An antibody Fv against a Sel1 repeat protein

The starting design is an antibody Fv that sits on a mostly helical face of its target, a Sel1 domain protein repeat-containing protein.

Target: MGKYFLREREIAEPDAANAWFAYAEGHGMDIPKAISIWEDAATQEGADSRRAVGQAGIRIDLADTGHPGLRPESRDG

Starting design: VH: QVQLVQSGAEVKKPGASVKVSCKASGYNFEYQKWHWVRQAPGQGLEWMGYIYPYEGITKYNEKFKGKATMTSDTSASTAYMELSSLRSDDTAVYYCARSSLLSYLVMDYWGQGTTVTVSS VL: DIVMTQSPSTLSASVGDRVTITCKASQSISSFLAWYQQKPGKAPKLLISDASTLQSGVPSRFSGSGSGTEFTLTISSLQPDDFATYFCQQSYSYPFTFGQGTKLEIK

The predicted pose of the binder on its target:
Amino acid sequence: MGKYFLREREIAEPDAANAWFAYAEGHGMDIPKAISIWEDAATQEGADSRRAVGQAGIRIDLADTGHPGLRPESRDG
Amino acid sequence: QVQLVQSGAEVKKPGASVKVSCKASGYNFEYQKWHWVRQAPGQGLEWMGYIYPYEGITKYNEKFKGKATMTSDTSASTAYMELSSLRSDDTAVYYCARSSLLSYLVMDYWGQGTTVTVSS
Amino acid sequence: DIVMTQSPSTLSASVGDRVTITCKASQSISSFLAWYQQKPGKAPKLLISDASTLQSGVPSRFSGSGSGTEFTLTISSLQPDDFATYFCQQSYSYPFTFGQGTKLEIK
Repeated sequence: MGKYFLREREIAEPDAANAWFAYAEGHGMDIPKAISIWEDAATQEGADSRRAVGQAGIRIDLADTGHPGLRPESRDG
Repeated sequence: QVQLVQSGAEVKKPGASVKVSCKASGYNFEYQKWHWVRQAPGQGLEWMGYIYPYEGITKYNEKFKGKATMTSDTSASTAYMELSSLRSDDTAVYYCARSSLLSYLVMDYWGQGTTVTVSS
Repeated sequence: DIVMTQSPSTLSASVGDRVTITCKASQSISSFLAWYQQKPGKAPKLLISDASTLQSGVPSRFSGSGSGTEFTLTISSLQPDDFATYFCQQSYSYPFTFGQGTKLEIK
């Protein structure tokens, strides 16, 4: 199970996604795009999406499933 | 388990205001979107807007801007909606509801509704 | 605003019947469509999200399908508990909008 942080406080995934949507909406992003980014951020290949979500103060630590992958880059703060 | 309990029914005269409360029991009140939906008698459902308490963000259906004011009190885990300058066509049941991230922003938990009756 | 149009407005059916309710959007909403059940004096209850995803605790006789502008809710074998009003709702763009409802009555 992955872990989710909002401004470095651990929170539940639904809460992190709500925080992402609030940020995305405030920056003019439409609902389908915001959802697409959130869903992609949960994939091993979604580093760019995790970086985008990081603009909202959210860090996602993916669960280790035995498939080594790139760790998400540090968020620009 | 999320439960939403709303304040009791209100009877008001035209021109008055009313403030409906929605107390959430559950985890992380401030990180949820709390929606308000109205249902006029014999009619369908109408989305009014939401509040997101963590950032104090509100979004209103344009139809209800100026009519409805949504606020919250995180320490009481309670969302509020105030309706001003009431008219007879504001008579309705008002629901609060929580949206779910994983259900594509649909409302997965609902309060029991608060009947507001506006009559002279 | 995206207009959601349900049909029929009222549907009479018997226990055991297969029933279908349709919902049409005035523009494409992809799969951002929910179905709710509402019984008299009660709040709506979410049945289906994302056009076809059945919510936990909802009987498997309920199913949803569609994308774009046309969606259906199907009850494969109607039970007494299913007599209610059903609403569709789009969550594609604000303001969120609901269909006008379909009242499912016992024949």

Numbering runs sequentially along each chain. The heavy-chain loops cover the target from Asp15 to Glu25 and reach out to its Leu6, Arg7, Trp38 and Glu39. Light-chain aromatic rings gather around target Glu25, Ile31, Pro32 and Ile35. Every structure and binding effect described here is computed, not measured.

1. Is there any binding penalty from light-chain Y92M, in CDR-L3? None is predicted, and no bonus either. Methionine rests against target Pro32 as tyrosine does, which suggests that this contact does not need a ring. Tyrosine stays.

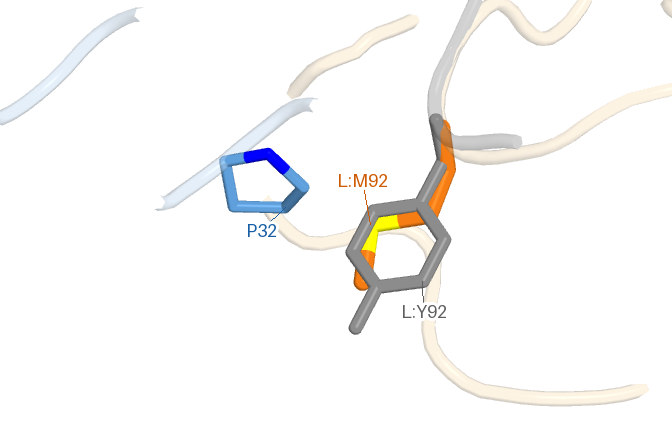
Light-chain Y92M beside target Pro32, with the old side chain in gray, the new one in orange and the target in blue. Here and below, any dashes link polar atoms that lie close in one sampled model; the text follows the consensus of the predictions, so the two can differ.

2. Does heavy-chain L101I, in CDR-H3, make a better binder than the working design? No, it is predicted to make a poorer one. Leucine lies against target Ala17, Phe21 and Trp38, whereas isoleucine loses Trp38. Branching closer to the backbone probably fits this hydrophobic patch less well, and leucine is kept.

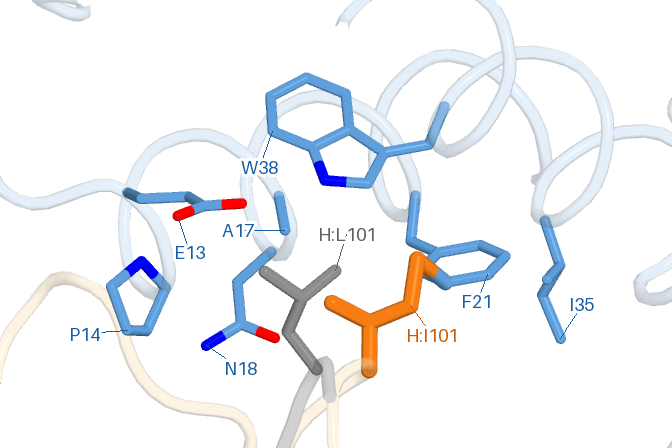
Heavy-chain L101I with nearby target residues, including Ala17, Phe21 and Trp38.

3. Could heavy-chain Y52F, in CDR-H2, cost the binder some grip? Yes, the modelled grip loosens. The ring still meets target Asn18, Ala19 and Ala22, but without its hydroxyl it cannot hydrogen-bond to the Ala19 backbone. That loss is the likely cause, and the substitution is dropped.

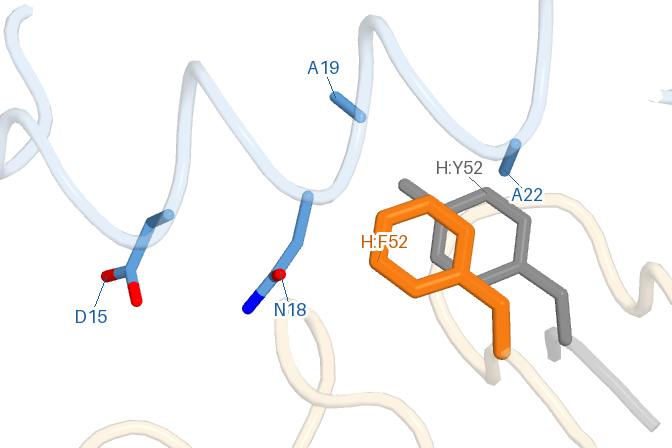
Heavy-chain Y52F with target Asp15, Asn18, Ala19 and Ala22.

4. Does the variant with light-chain S30R, in CDR-L1, lose or gain affinity? Neither, by the prediction. Serine has no lasting contact with the target, and the much longer arginine only grazes target Pro32. The position seems peripheral, and serine remains.

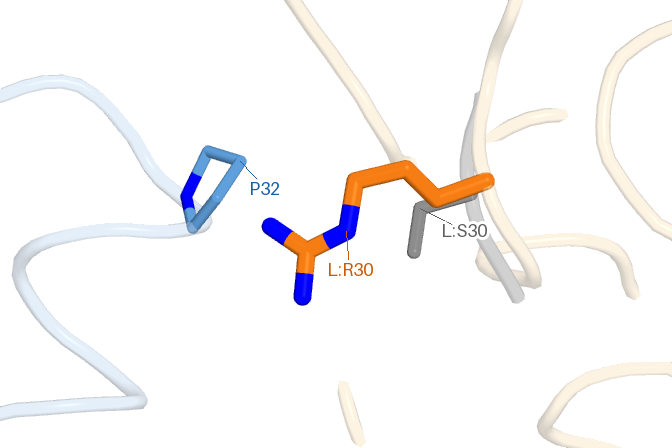
Light-chain S30R with target Pro32.

5. Does heavy-chain Y52F together with light-chain F32Y sacrifice binding strength? Yes, predicted strength falls. In CDR-L1, the new tyrosine touches target Pro32 and Ile35 as phenylalanine does, while heavy-chain Phe52 again lacks the bond to target Ala19. Since Y52F is harmful alone, it may account for this result too. Neither substitution is kept.

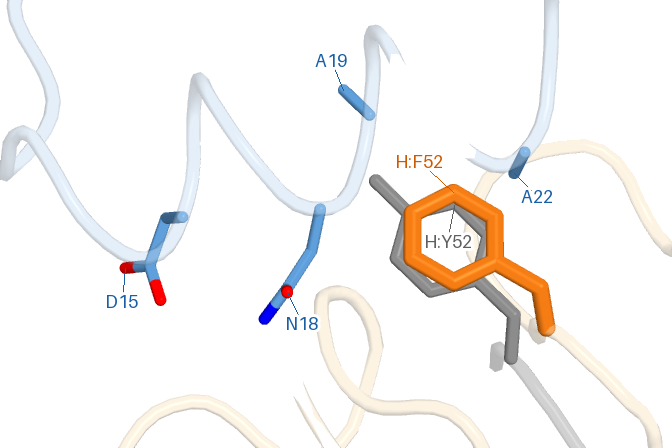
Heavy-chain Y52F in the paired variant, with target Asp15, Asn18, Ala19 and Ala22.

6. Is there a penalty for heavy-chain S99G, in CDR-H3? Yes, binding is predicted to suffer. Both residues only brush target Asn18, so the contacts do not explain it. Glycine may make the loop too flexible, and the working design keeps serine.

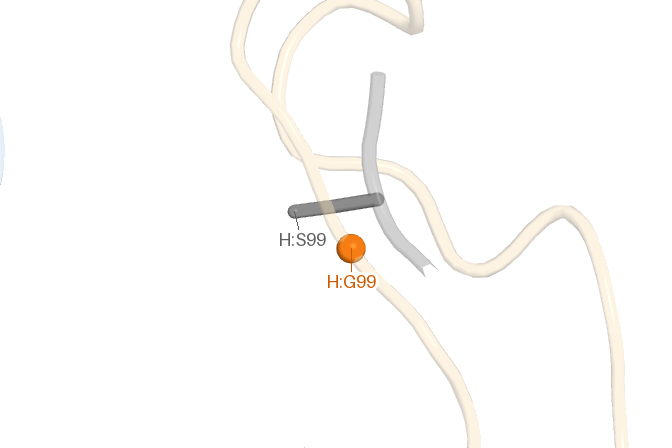
Heavy-chain S99G, with no target residue close enough to be drawn.

7. Is the variant with heavy-chain L102Y, also in CDR-H3, a better binder? No, it is computed to be poorer. Leucine skims target Glu13, while tyrosine settles against target Pro14. The firmer contact does not explain the decline, though the bulkier ring might strain the loop. Leucine stays.

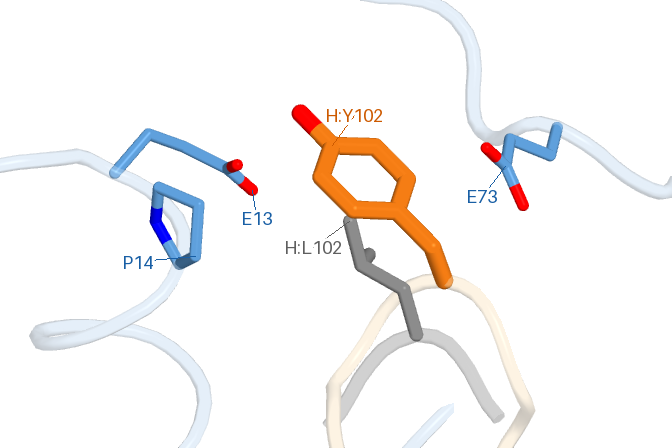
Heavy-chain L102Y with target Glu13, Pro14 and Glu73.

8. Could light-chain S91T, in CDR-L3, loosen the binder's hold? No, the predicted hold tightens. Either residue makes only glancing contact with target Ile31, so the interface offers no clear reason. Threonine's extra methyl group may steady the loop or fill a small gap. This variant becomes the working design.

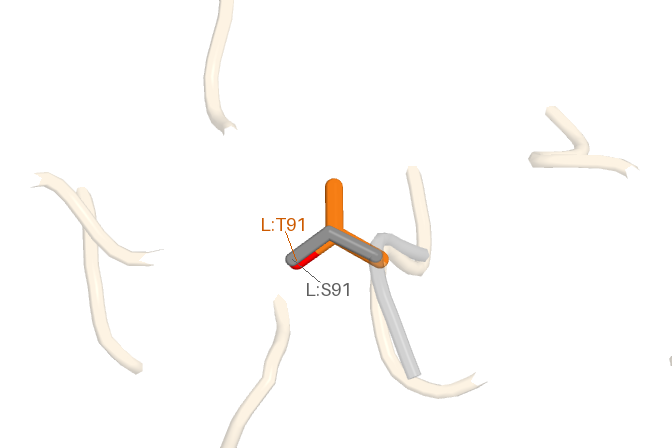
Light-chain S91T, with no target residue near enough to be shown.

9. Is affinity lost or gained with heavy-chain Y54L plus light-chain T91R/F96R? A great deal of predicted affinity is lost. In the working design, heavy-chain Tyr54 of CDR-H2 leans on target Leu6 and hydrogen-bonds to Arg7. Light-chain Phe96 of CDR-L3 covers target Ile31, which light-chain Thr91 just reaches. The variant cannot be placed reliably on the target, so its contacts are unknown. Arginines beside a hydrophobic residue are a plausible problem, but no single substitution can be blamed, and all are discarded.

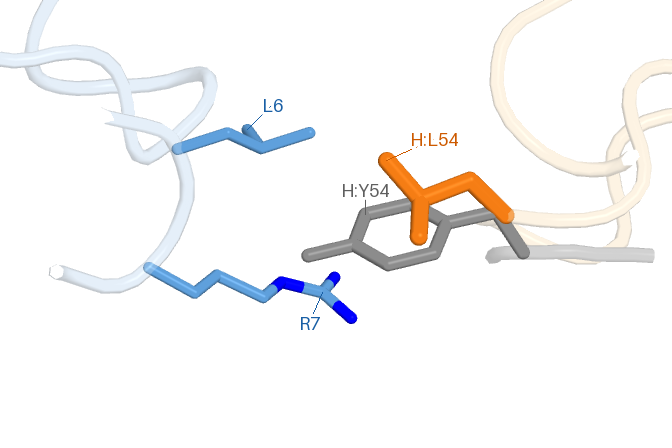
Heavy-chain Y54L with target Leu6 and Arg7.

10. Does heavy-chain Y104K with light-chain T91S give up binding strength? No, computed strength is about the same. In CDR-H3, lysine keeps tyrosine's contact with target Ile35 but loses the hydrogen bond to Glu39, and no salt bridge replaces it. Light-chain residue 91 still grazes target Ile31. Because T91S undoes an earlier gain, lysine might be compensating, but it is not tested alone. The working design is unchanged.

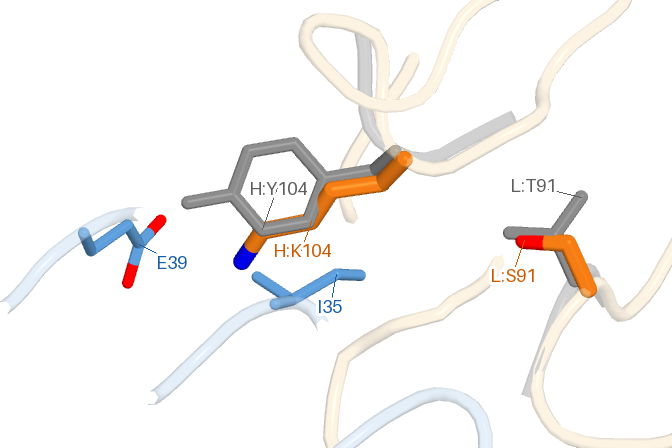
Heavy-chain Y104K and light-chain T91S with target Ile35 and Glu39.

11. Does heavy-chain Y52V carry a binding penalty? Yes, a penalty is predicted. Tyrosine lies against target Asn18 and Ala22 and bonds to the Ala19 backbone, whereas valine keeps no stable contact. It is presumably too short to reach the helix, and tyrosine is retained.

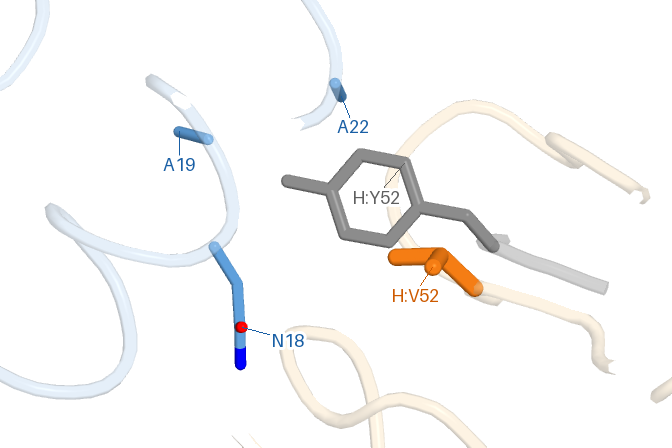
Heavy-chain Y52V with target Asn18, Ala19 and Ala22.

12. Does heavy-chain Y31F/K33Y, in CDR-H1, make a better binder than the working design? Yes, a far better one in the prediction. Residue 31 keeps its contacts with target Leu6 and Asp15, and its backbone still bonds to Asn18. Residue 33 stays against target Phe21 but trades a salt bridge with Glu25 for packing against Asn18 and hydrogen bonds to the backbone of Asn18 and Ala22. A rigid ring fitted to the helix may be worth more than a flexible charge pair. Both substitutions are carried forward.

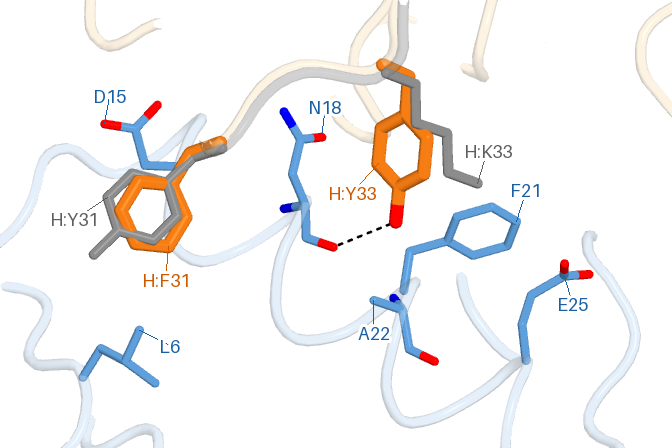
Heavy-chain Y31F/K33Y with target Leu6, Asp15, Asn18, Phe21, Ala22 and Glu25.

13. Could the reversal heavy-chain F31Y cost some grip? No, the modelled grip stays much as before. Either ring meets target Leu6 and Asp15, and the backbone bond to target Asn18 persists. The hydroxyl appears to matter little here, which points to K33Y as the source of the preceding gain. Phenylalanine stays.

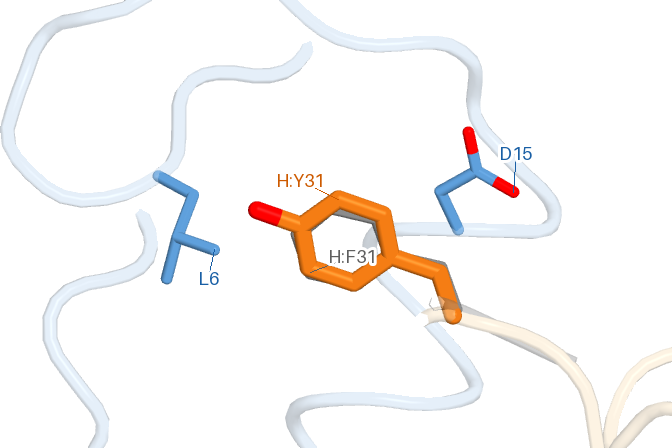
Heavy-chain F31Y with target Leu6 and Asp15.

14. Does the heavy-chain F31K/L101W variant lose or gain affinity? Its predicted affinity drops sharply. Lysine keeps the contacts with target Asp15 and Asn18 but loses Leu6. Tryptophan retains leucine's contacts with target Ala17, Phe21, Ile35 and Trp38 and its backbone bond to Asn18, and now presses against Asn18 as well. Nearby, target Ile31 loses heavy-chain Leu105 and gains light-chain Phe32. The large indole may be shifting the interface, or uncovering Leu6 may be costly. The two effects cannot be separated, and neither substitution is kept.

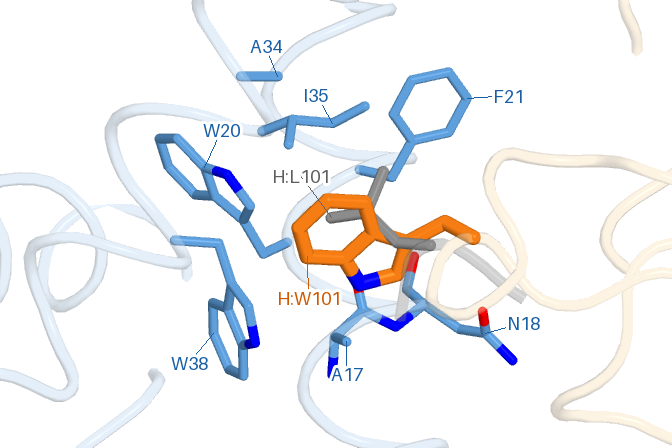
Heavy-chain L101W with surrounding target residues, including Ala17, Asn18, Phe21, Ile35 and Trp38.

15. Does heavy-chain Y33F with light-chain F32L/Y94F sacrifice binding strength? No, predicted strength improves. Heavy-chain Phe33 gives up tyrosine's hydrogen bonds but nestles against target Asn18, Phe21 and Ala22. Light-chain Leu32 keeps target Ile35 and lets go of Pro32. Light-chain Phe94, in CDR-L3, loses the hydrogen bond to target Glu25, still touches Glu25 and Ile31, and gains Phe21. Elsewhere, heavy-chain Lys59 comes against target Glu25, and heavy-chain Ile57 leaves target Ala22. A more hydrophobic enclosure of Phe21 may outweigh the lost bonds, though the credit belongs to the set. All three are adopted.

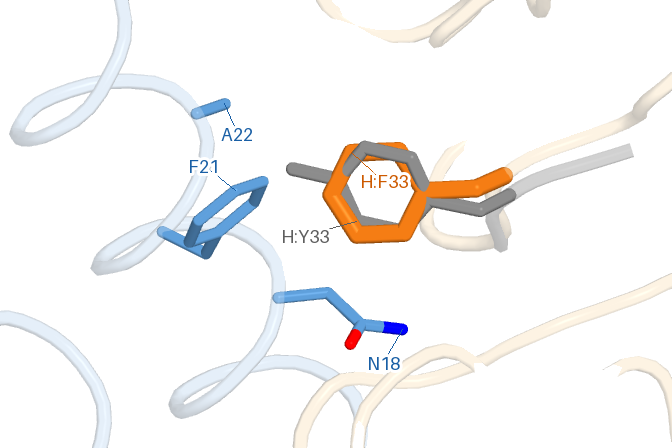
Heavy-chain Y33F with target Asn18, Phe21 and Ala22.

This last variant is the best overall, carrying heavy-chain Y31F/K33F and light-chain F32L/S91T/Y94F relative to the start. It is predicted to bind far better than the starting design, and its interface is modelled with confidence.

Final design: VH: QVQLVQSGAEVKKPGASVKVSCKASGYNFEFQFWHWVRQAPGQGLEWMGYIYPYEGITKYNEKFKGKATMTSDTSASTAYMELSSLRSDDTAVYYCARSSLLSYLVMDYWGQGTTVTVSS VL: DIVMTQSPSTLSASVGDRVTITCKASQSISSLLAWYQQKPGKAPKLLISDASTLQSGVPSRFSGSGSGTEFTLTISSLQPDDFATYFCQQTYSFPFTFGQGTKLEIK

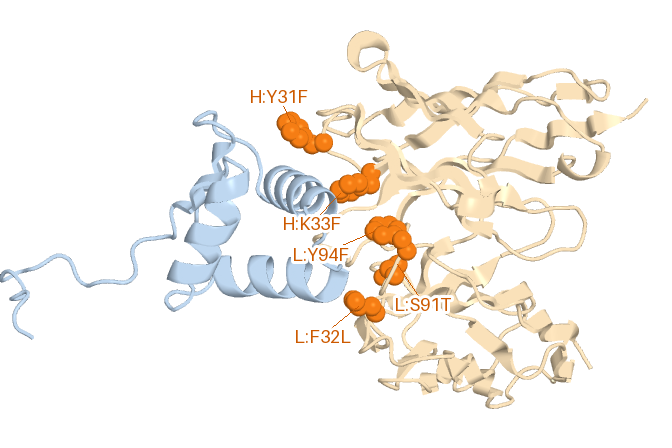
The whole final complex, with the target in pale blue, the binder in pale orange and the side chains that differ from the start as orange spheres.

So what does this target want from a binder? The predictions favor well-fitted hydrophobic cover over its Phe21, Ile31, Ile35 and Trp38. That means an aromatic ring at heavy-chain position 33 and leucine at 101, supported by heavy-chain Leu105 and light-chain Leu32, Phe94 and Phe96. They favor tyrosine at heavy-chain 52, where the hydroxyl reaches the target backbone, and threonine at light-chain 91, while heavy-chain 31 accepts phenylalanine or tyrosine. In the final model, target Asp15 pairs with heavy-chain Asn28 and Gln32, target Glu25 with heavy-chain Lys59, and target Glu39 with heavy-chain Tyr104.

In the heavy chain, the predictions disfavor phenylalanine or valine at 52, glycine at 99, isoleucine at 101 and tyrosine at 102. Less certainly, since the evidence comes from combined substitutions, they also argue against tryptophan at heavy-chain 101 and against positive charges beside target Leu6 or Ile31.